# Design review: a minibinder for a Bacteroidaceae plasmid maintenance system killer protein

A cysteine on a short helix marks this site on the plasmid maintenance system killer protein from Bacteroidaceae. Nonpolar side chains lie beside it, bordered by loops that offer backbone groups and charges.

Target sequence: MEVVFEKEYLRAMYETGQCADKKHRYQPAIIRKYIQTINLMRKLHNVMGLCQYNSLRYEKLKGDKAGLSSVRVNDQYRIEFKEYTEDGETIATICNIVDLSNHYK

Starting binder: GKRKKINFALYEALLDNLDALERRLKEEEDYFPQPGQRQMLIQLVKHMKKYKRQIKKAGSPEEKARAQQKYEESRQMFRELLEFIRRNQ

Folding the sequences together gives this model.
């Protein structure tokens, strides 16, 4: 499925393995897992495929984050994204990455 | 909390009553290993309902055939996801 990035630092991090944005300091292991997770997403046909990887913990978010979906990177981080369905498709086929969020409890 | 067990045979039977299926999926929040699985099943039921309406309203054989195809795709996706959940319980 197609993955696009809402923010430049998210795209650059995926493409280069580096994060130049000092407000978003990620450990190298997190950046590697971020890249691996996006590569997995790109191999799937649509977002229903995310439901078939229990470790991803795919979810449509509620409340103040309604309109976003998420997949797990690890116990502390999630990828948050918007979903878009292409013409003629039943299930979303495009993920627009919005944030690599610290899901701290 | 302790997760309750899904009645897979009932969900399969309710494919013939999509309103009841949607209501039951919405009520059984704690039954699924992941929230996204339940949310996707609900989305697929909503798609099946939409395409059934399009079959009834189709103005041409081509529109009807397209809507029938989309209905069957949604139904098959629902059954595939339900089977995955069943096998991984």
């Amino acid at each position: 499925m197609e993955v696009v990035f809402e923010k430049e630092y998210l795209r650059a991090m995926y493409e280069t393995g580096q994060c130049a944005d000092k407000k978003h300091r990620y450990q190298p292991a997190i950046i590697r897992k971020y890249i691996q997770t996006i590569n997995l997403m790109r191999k799937l046909h649509n977002v229903m495929g995310l439901c078939q990887y229990n470790s991803l913990r795919y979810e449509k978010l509620k409340g103040d984050k309604a309109g976003l979906s998420s997949v797990r990177v690890n116990d502390q981080y999630r990828i948050e994204f918007k979903e878009y369905t292409e013409d003629g498709e039943t299930i979303a086929t495009i993920c627009n990455i919005v944030d690599l969020s610290n899901h701290y409890k | 909390g302790k997760r309750k067990k899904i009645n897979f045979a009932l969900y399969e039977a309710l494919l013939d009553n999509l309103d009841a299926l949607e209501r039951r999926l919405k009520e059984e929040e704690d039954y699924f290993p992941q929230p996204g699985q339940r949310q996707m099943l609900i989305q697929l039921v909503k798609h099946m309902k939409k395409y059934k309406r399009q079959i009834k309203k189709a103005g041409s054989p081509e529109e009807k055939a397209r809507a029938q195809q989309k209905y069957e795709e949604s139904r098959q996706m629902f059954r595939e996801l339900l089977e995955f959940i069943r096998r991984n319980q």

All structures and outcomes here come from computation, and none has been measured. Target residues are marked as such; all others belong to the binder.

At the start, binder helices 3 and 4 cover the target's Val47, Met48, Cys51 and Ile91. Helix 3 and the loop before it also form hydrogen bonds with the target's Asn54, Tyr58 and Lys60. Each candidate is compared with the working design, the best so far.

## The start of helix 3

G36W+Q37M+Q39D ranks far lower than the starting design. Originally, Gly36 pairs backbone to backbone with target Tyr58, Gln37 hydrogen-bonds to target Cys51 and Asn54, and Gln39 to the backbone of target Lys60. The candidate cannot be placed reliably. Tryptophan may crowd the backbone pairing, while methionine cannot replace glutamine's polar bonds.

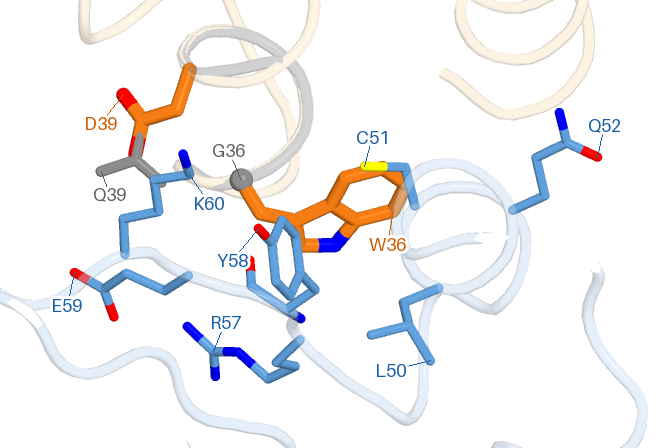
G36W+Q39D overlaid on the earlier pose near target Cys51, Tyr58 and Lys60, with old side chains gray, new ones orange and target residues blue. In every panel, a dashed line is a polar contact in that particular model; the description keeps to bonds found in a majority of the models.

P35K+G36L+F84Y underperforms badly in silico. In the working design, Pro35 rests against target Glu59 and Phe84 against target Gln52. The new contacts are uncertain, but leucine may obstruct the close approach to target Tyr58 that glycine allows.

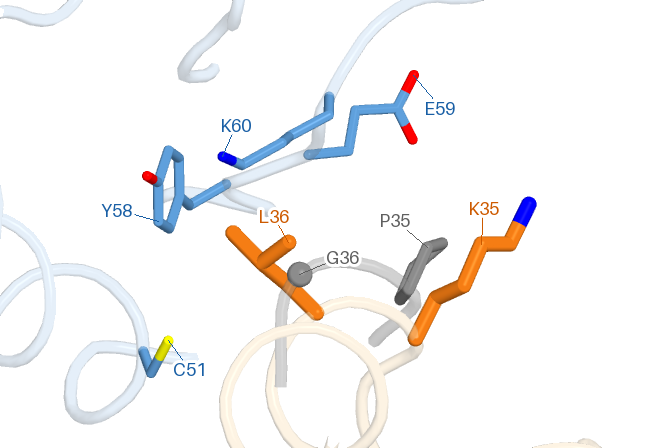
G36L+P35K beside target Tyr58, Glu59 and Lys60.

P35D+L81A is predicted to impair binding. It removes the proline that meets target Glu59 and shortens the leucine that covers target Cys51. No dependable structure results, so lost packing at either position is only a plausible explanation.

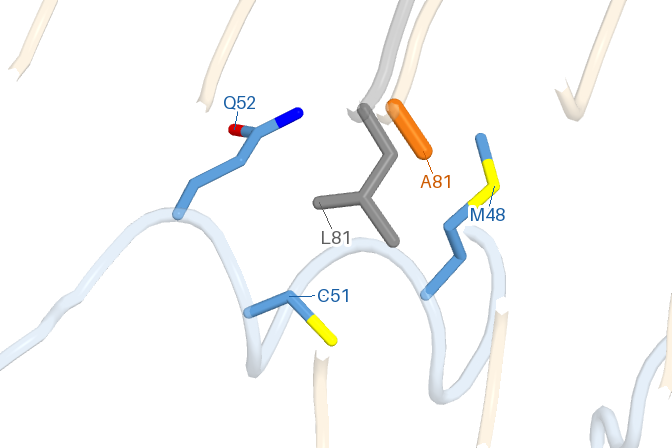
L81A with target Met48, Cys51 and Gln52.

G36H+Q43Y ranks much worse. Rings replace both the glycine beside target Tyr58 and the glutamine that hydrogen-bonds to target Lys60. The binding geometry is unresolved, though crowding at position 36 would again fit.

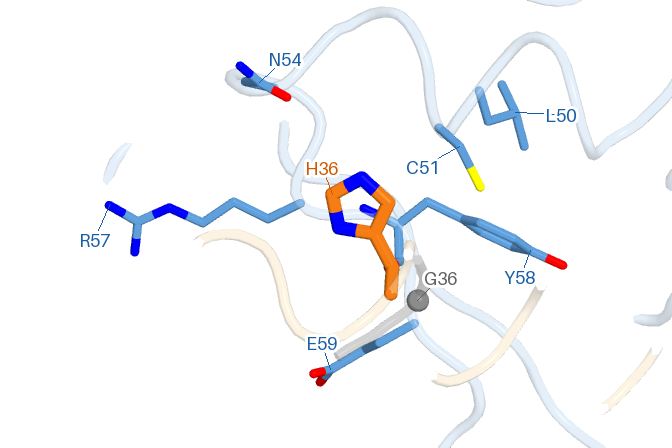
G36H among target Cys51, Asn54, Arg57 and Tyr58.

G36E+H47L is expected to be a weaker binder, so the starting design stays. His47 lies against target Thr90 and hydrogen-bonds to its backbone, a bond that leucine's side chain cannot make. Glutamate adds bulk at position 36 and negative charge near target Glu59. Without a trustworthy model, neither change can be singled out.

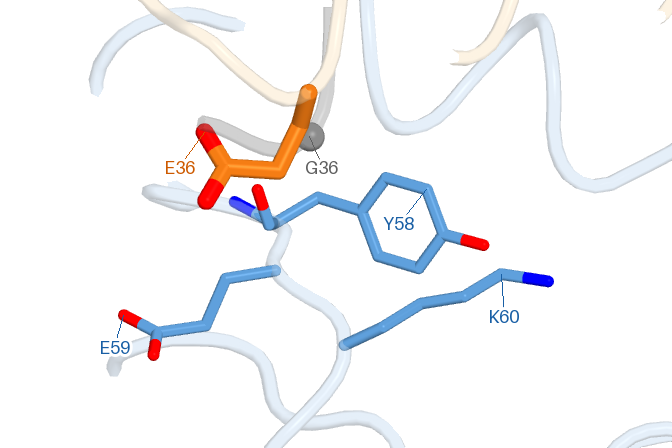
G36E near target Tyr58, Glu59 and Lys60.

## The rim of the interface

I55A+K70L ranks about the same and is not kept. Position 55 has no lasting contact in either form. Lys70 hydrogen-bonds to the backbone of target Gly88, whereas leucine only grazes target Gly88 and Thr90, which suggests that this bond contributes little.

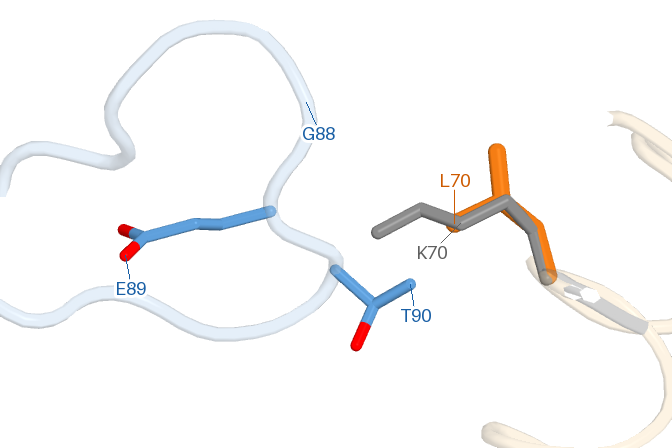
K70L beside target Gly88, Glu89 and Thr90.

E29D+P33D ranks higher and becomes the working design. Both changes lie in the loop before helix 3. Shortening Glu29 loses its salt bridge to target Lys62, while Asp33 brushes target Arg57 where proline had no regular partner. Attraction to that arginine may help, but so faint a contact does not establish the cause.

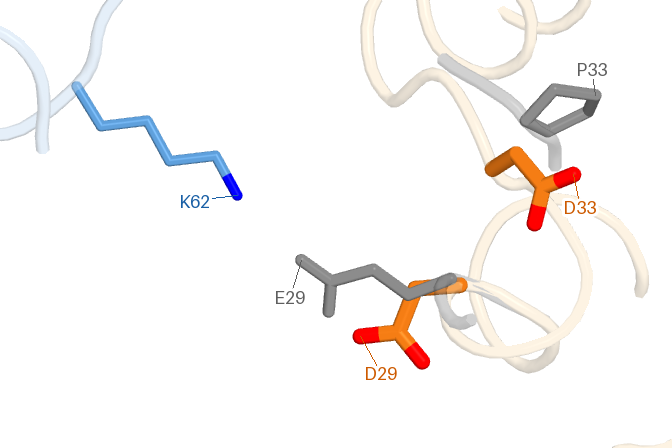
P33D+E29D, with target Lys62 drawn.

## The nonpolar patch and its polar border

M40S+E73D is predicted to impair binding severely. Met40 nestles among the target's Val47, Met48, Cys51 and Ile91, while Glu73 only skims target Thr90. The candidate has no reliable placement. Serine is the likelier cause, being too small and polar to fill that nonpolar space.

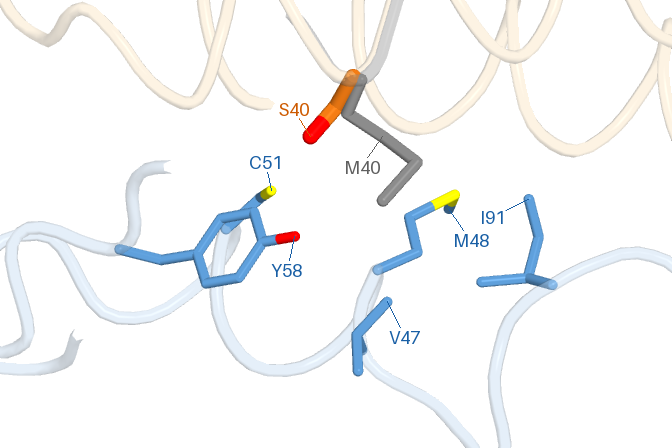
M40S overlaid on the earlier pose, among target Val47, Met48, Cys51 and Ile91.

With G36F+M40I+L81E, the design ranks far lower. A ring replaces the glycine beside target Tyr58, a branched side chain replaces flexible Met40, and a charge replaces the leucine against target Met48 and Cys51. Any of these could spoil the fit, and the modelled complex is too uncertain to separate them.

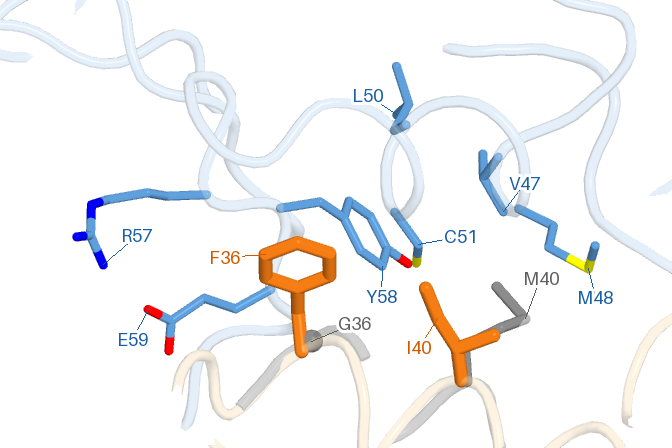
M40I+G36F superimposed on the earlier pose, near target Met48, Cys51 and Tyr58.

Q34E+Q39E underperforms in silico. Glu34 gains a salt bridge to target Arg57 but loses glutamine's hydrogen bond to the backbone of target Asn54. Glu39 keeps the bond to the backbone of target Lys60 but no longer packs against that residue. Elsewhere, Gln37 settles against target Cys51 and Met77 against target Thr90, while Phe84 leaves target Asn54. Amides may suit this border because they can donate hydrogen bonds as well as accept them.

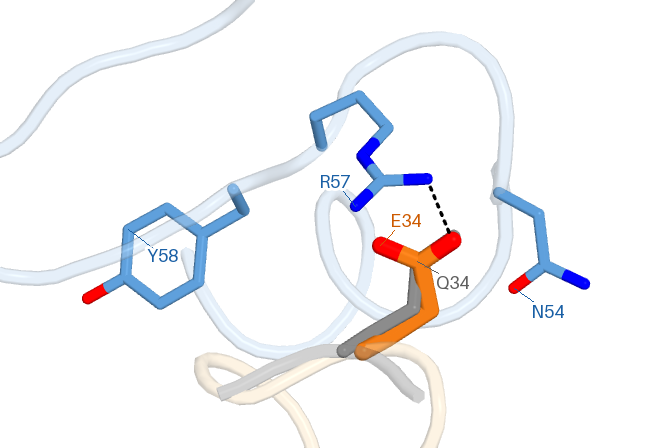
Q34E with target Asn54, Arg57 and Tyr58.

Q43N+L44V ranks worse. Gln43 reaches target Lys60 and Leu44 leans on target Ile91. Both replacements keep the general chemistry but are shorter, so lost reach is a reasonable guess, with no firm structure to confirm it.

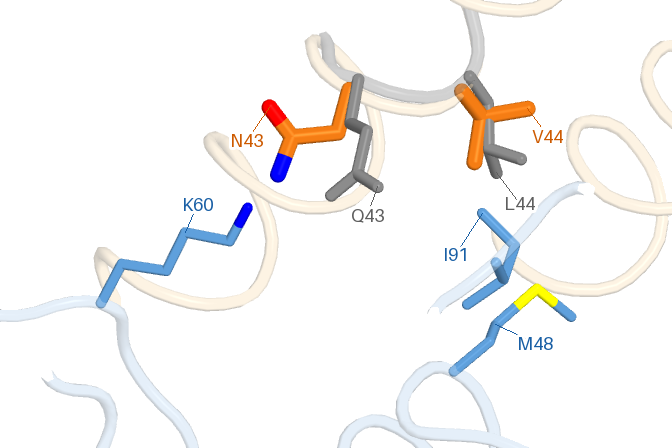
Q43N+L44V placed on the earlier pose, beside target Met48, Lys60 and Ile91.

M40V+F84A is expected to bind more weakly. Val40 retains target Cys51 but loses target Val47, Met48 and Ile91, and Ala84 retains target Gln52 but loses target Asn54. Leu44 also parts from target Ile91, while Gln34 trades its bond to the backbone of target Asn54 for bonds to the backbones of target Cys51 and Tyr53. These apparently cannot offset the thinner packing.

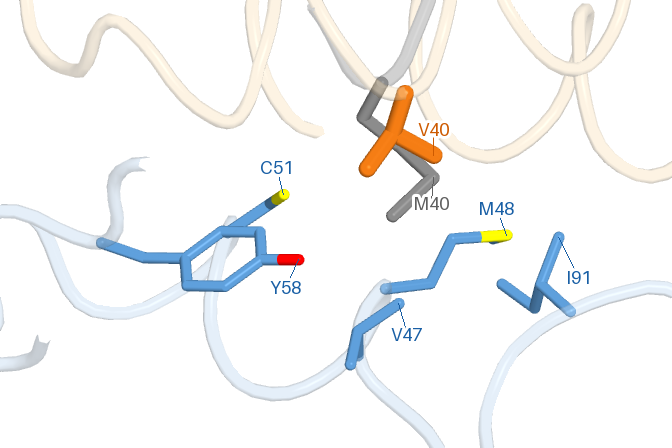
M40V among target Val47, Met48, Cys51 and Ile91.

## Helix 3 at the target's Thr90 loop

Q43L+H47L leaves the ranking essentially unchanged and is not adopted. The hydrogen bonds to target Lys60 and Thr90 disappear, but Leu43 meets target Ile91 and Leu47 stays against target Thr90. Leu44 loses target Ile91, and Leu81 loses target Met48. Either the new packing balances the losses or those contacts matter little.

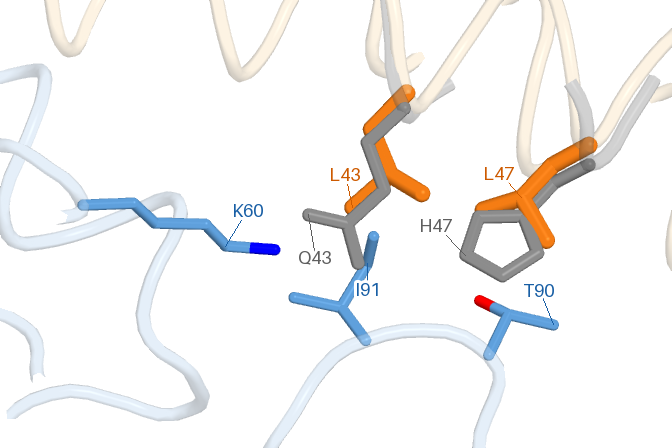
H47L+Q43L near target Lys60, Thr90 and Ile91.

H47N+Q76S outperforms the working design in silico, and both changes carry forward. Asn47 keeps the hydrogen bond to the backbone of target Thr90 without histidine's packing, while position 76 has no persistent contact before or after. A compact polar group may fit this loop better, although an indirect effect of Ser76 remains possible.

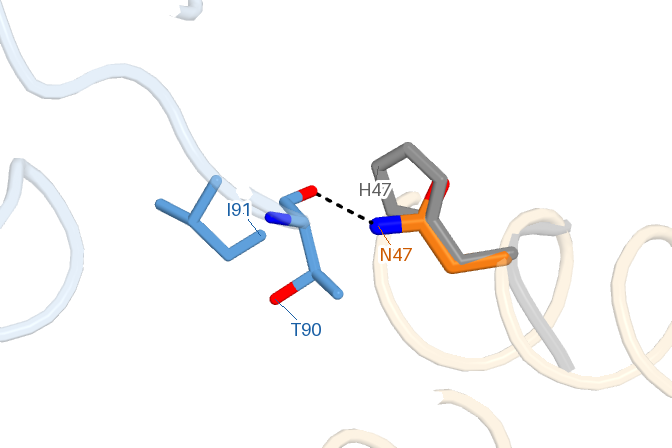
H47N beside target Thr90 and Ile91.

## Helix 4 and the binder's periphery

E80A+L81E+F84G ranks much lower. In the working design, Glu80 touches target Met48 and hydrogen-bonds to target Gln52, Leu81 covers target Met48 and Cys51, and Phe84 lies over target Gln52 and Asn54. The candidate yields no credible arrangement. Probably it strips away too much packing while setting a charge against nonpolar surface, and glycine may also loosen the helix.

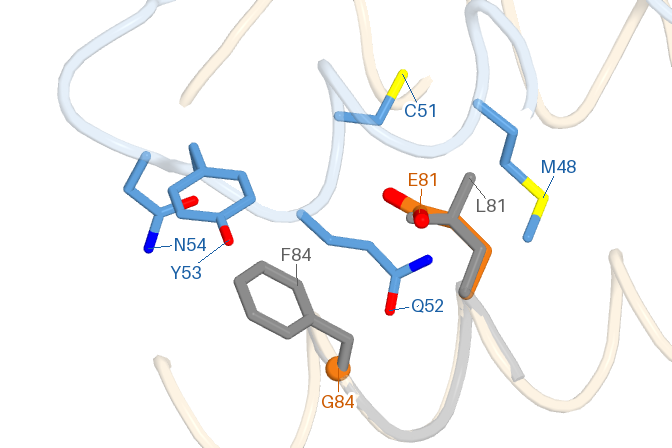
F84G+L81E overlaid on the earlier pose, with target Met48, Cys51, Gln52 and Asn54.

L18P+R24E+D29E is predicted to improve binding and is kept. Positions 18 and 24, in helix 2, have no consistent target contact before or after. Restored Glu29 makes a glancing contact with target Lys62 that Asp29 lacked, and a backbone hydrogen bond between Asp33 and target Arg57 is lost. These contacts do not explain the gain, and proline ordinarily disrupts a helix.

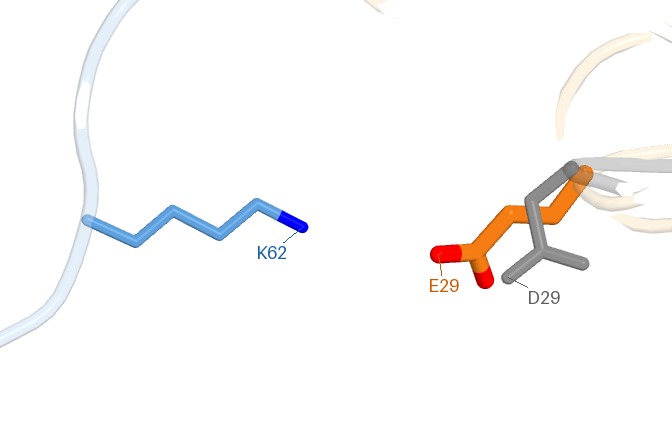
D29E near target Lys62.

## The whole interface

This last candidate is the best overall and ranks far higher than the start. It carries L18P+R24E+P33D+H47N+Q76S, with position 29 back at glutamate.

Final binder: GKRKKINFALYEALLDNPDALERELKEEEDYFDQPGQRQMLIQLVKNMKKYKRQIKKAGSPEEKARAQQKYEESRSMFRELLEFIRRNQ

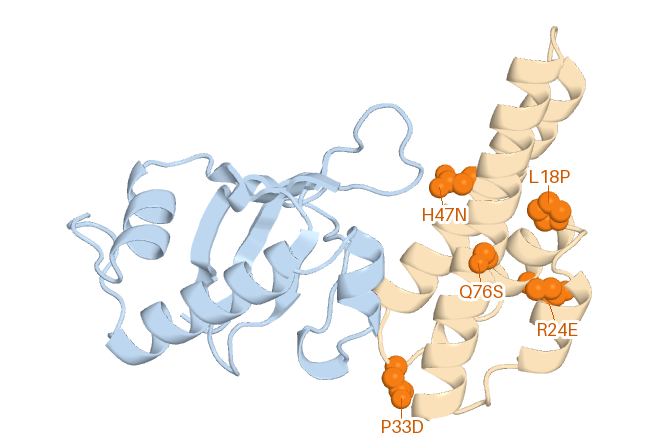
The final complex, with the target pale blue, the binder pale orange and side chains that differ from the start as orange spheres.

The predictions favor large nonpolar side chains over the target's Val47, Met48, Cys51 and Ile91. Met40 is central, supported by Leu44, Met77 and Leu81, while Glu80 and Phe84 extend the interface to target Gln52. Along the border, they favor glutamines at 34, 37 and 39 that bond to the target's backbone, and glycine at 36. A small polar residue at 47 appears to suit target Thr90, against which Tyr51 and Lys70 also rest in the final model, and an acid at 33 is accommodated.

They argue against adding bulk at 36, shortening the nonpolar side chains at 40, 44, 81 or 84, and placing acids at 34, 39 or 81. Every candidate combines changes, so these preferences are inferences, best supported where the pattern repeats: keep position 36 small, position 40 long and flexible, and position 81 large and nonpolar.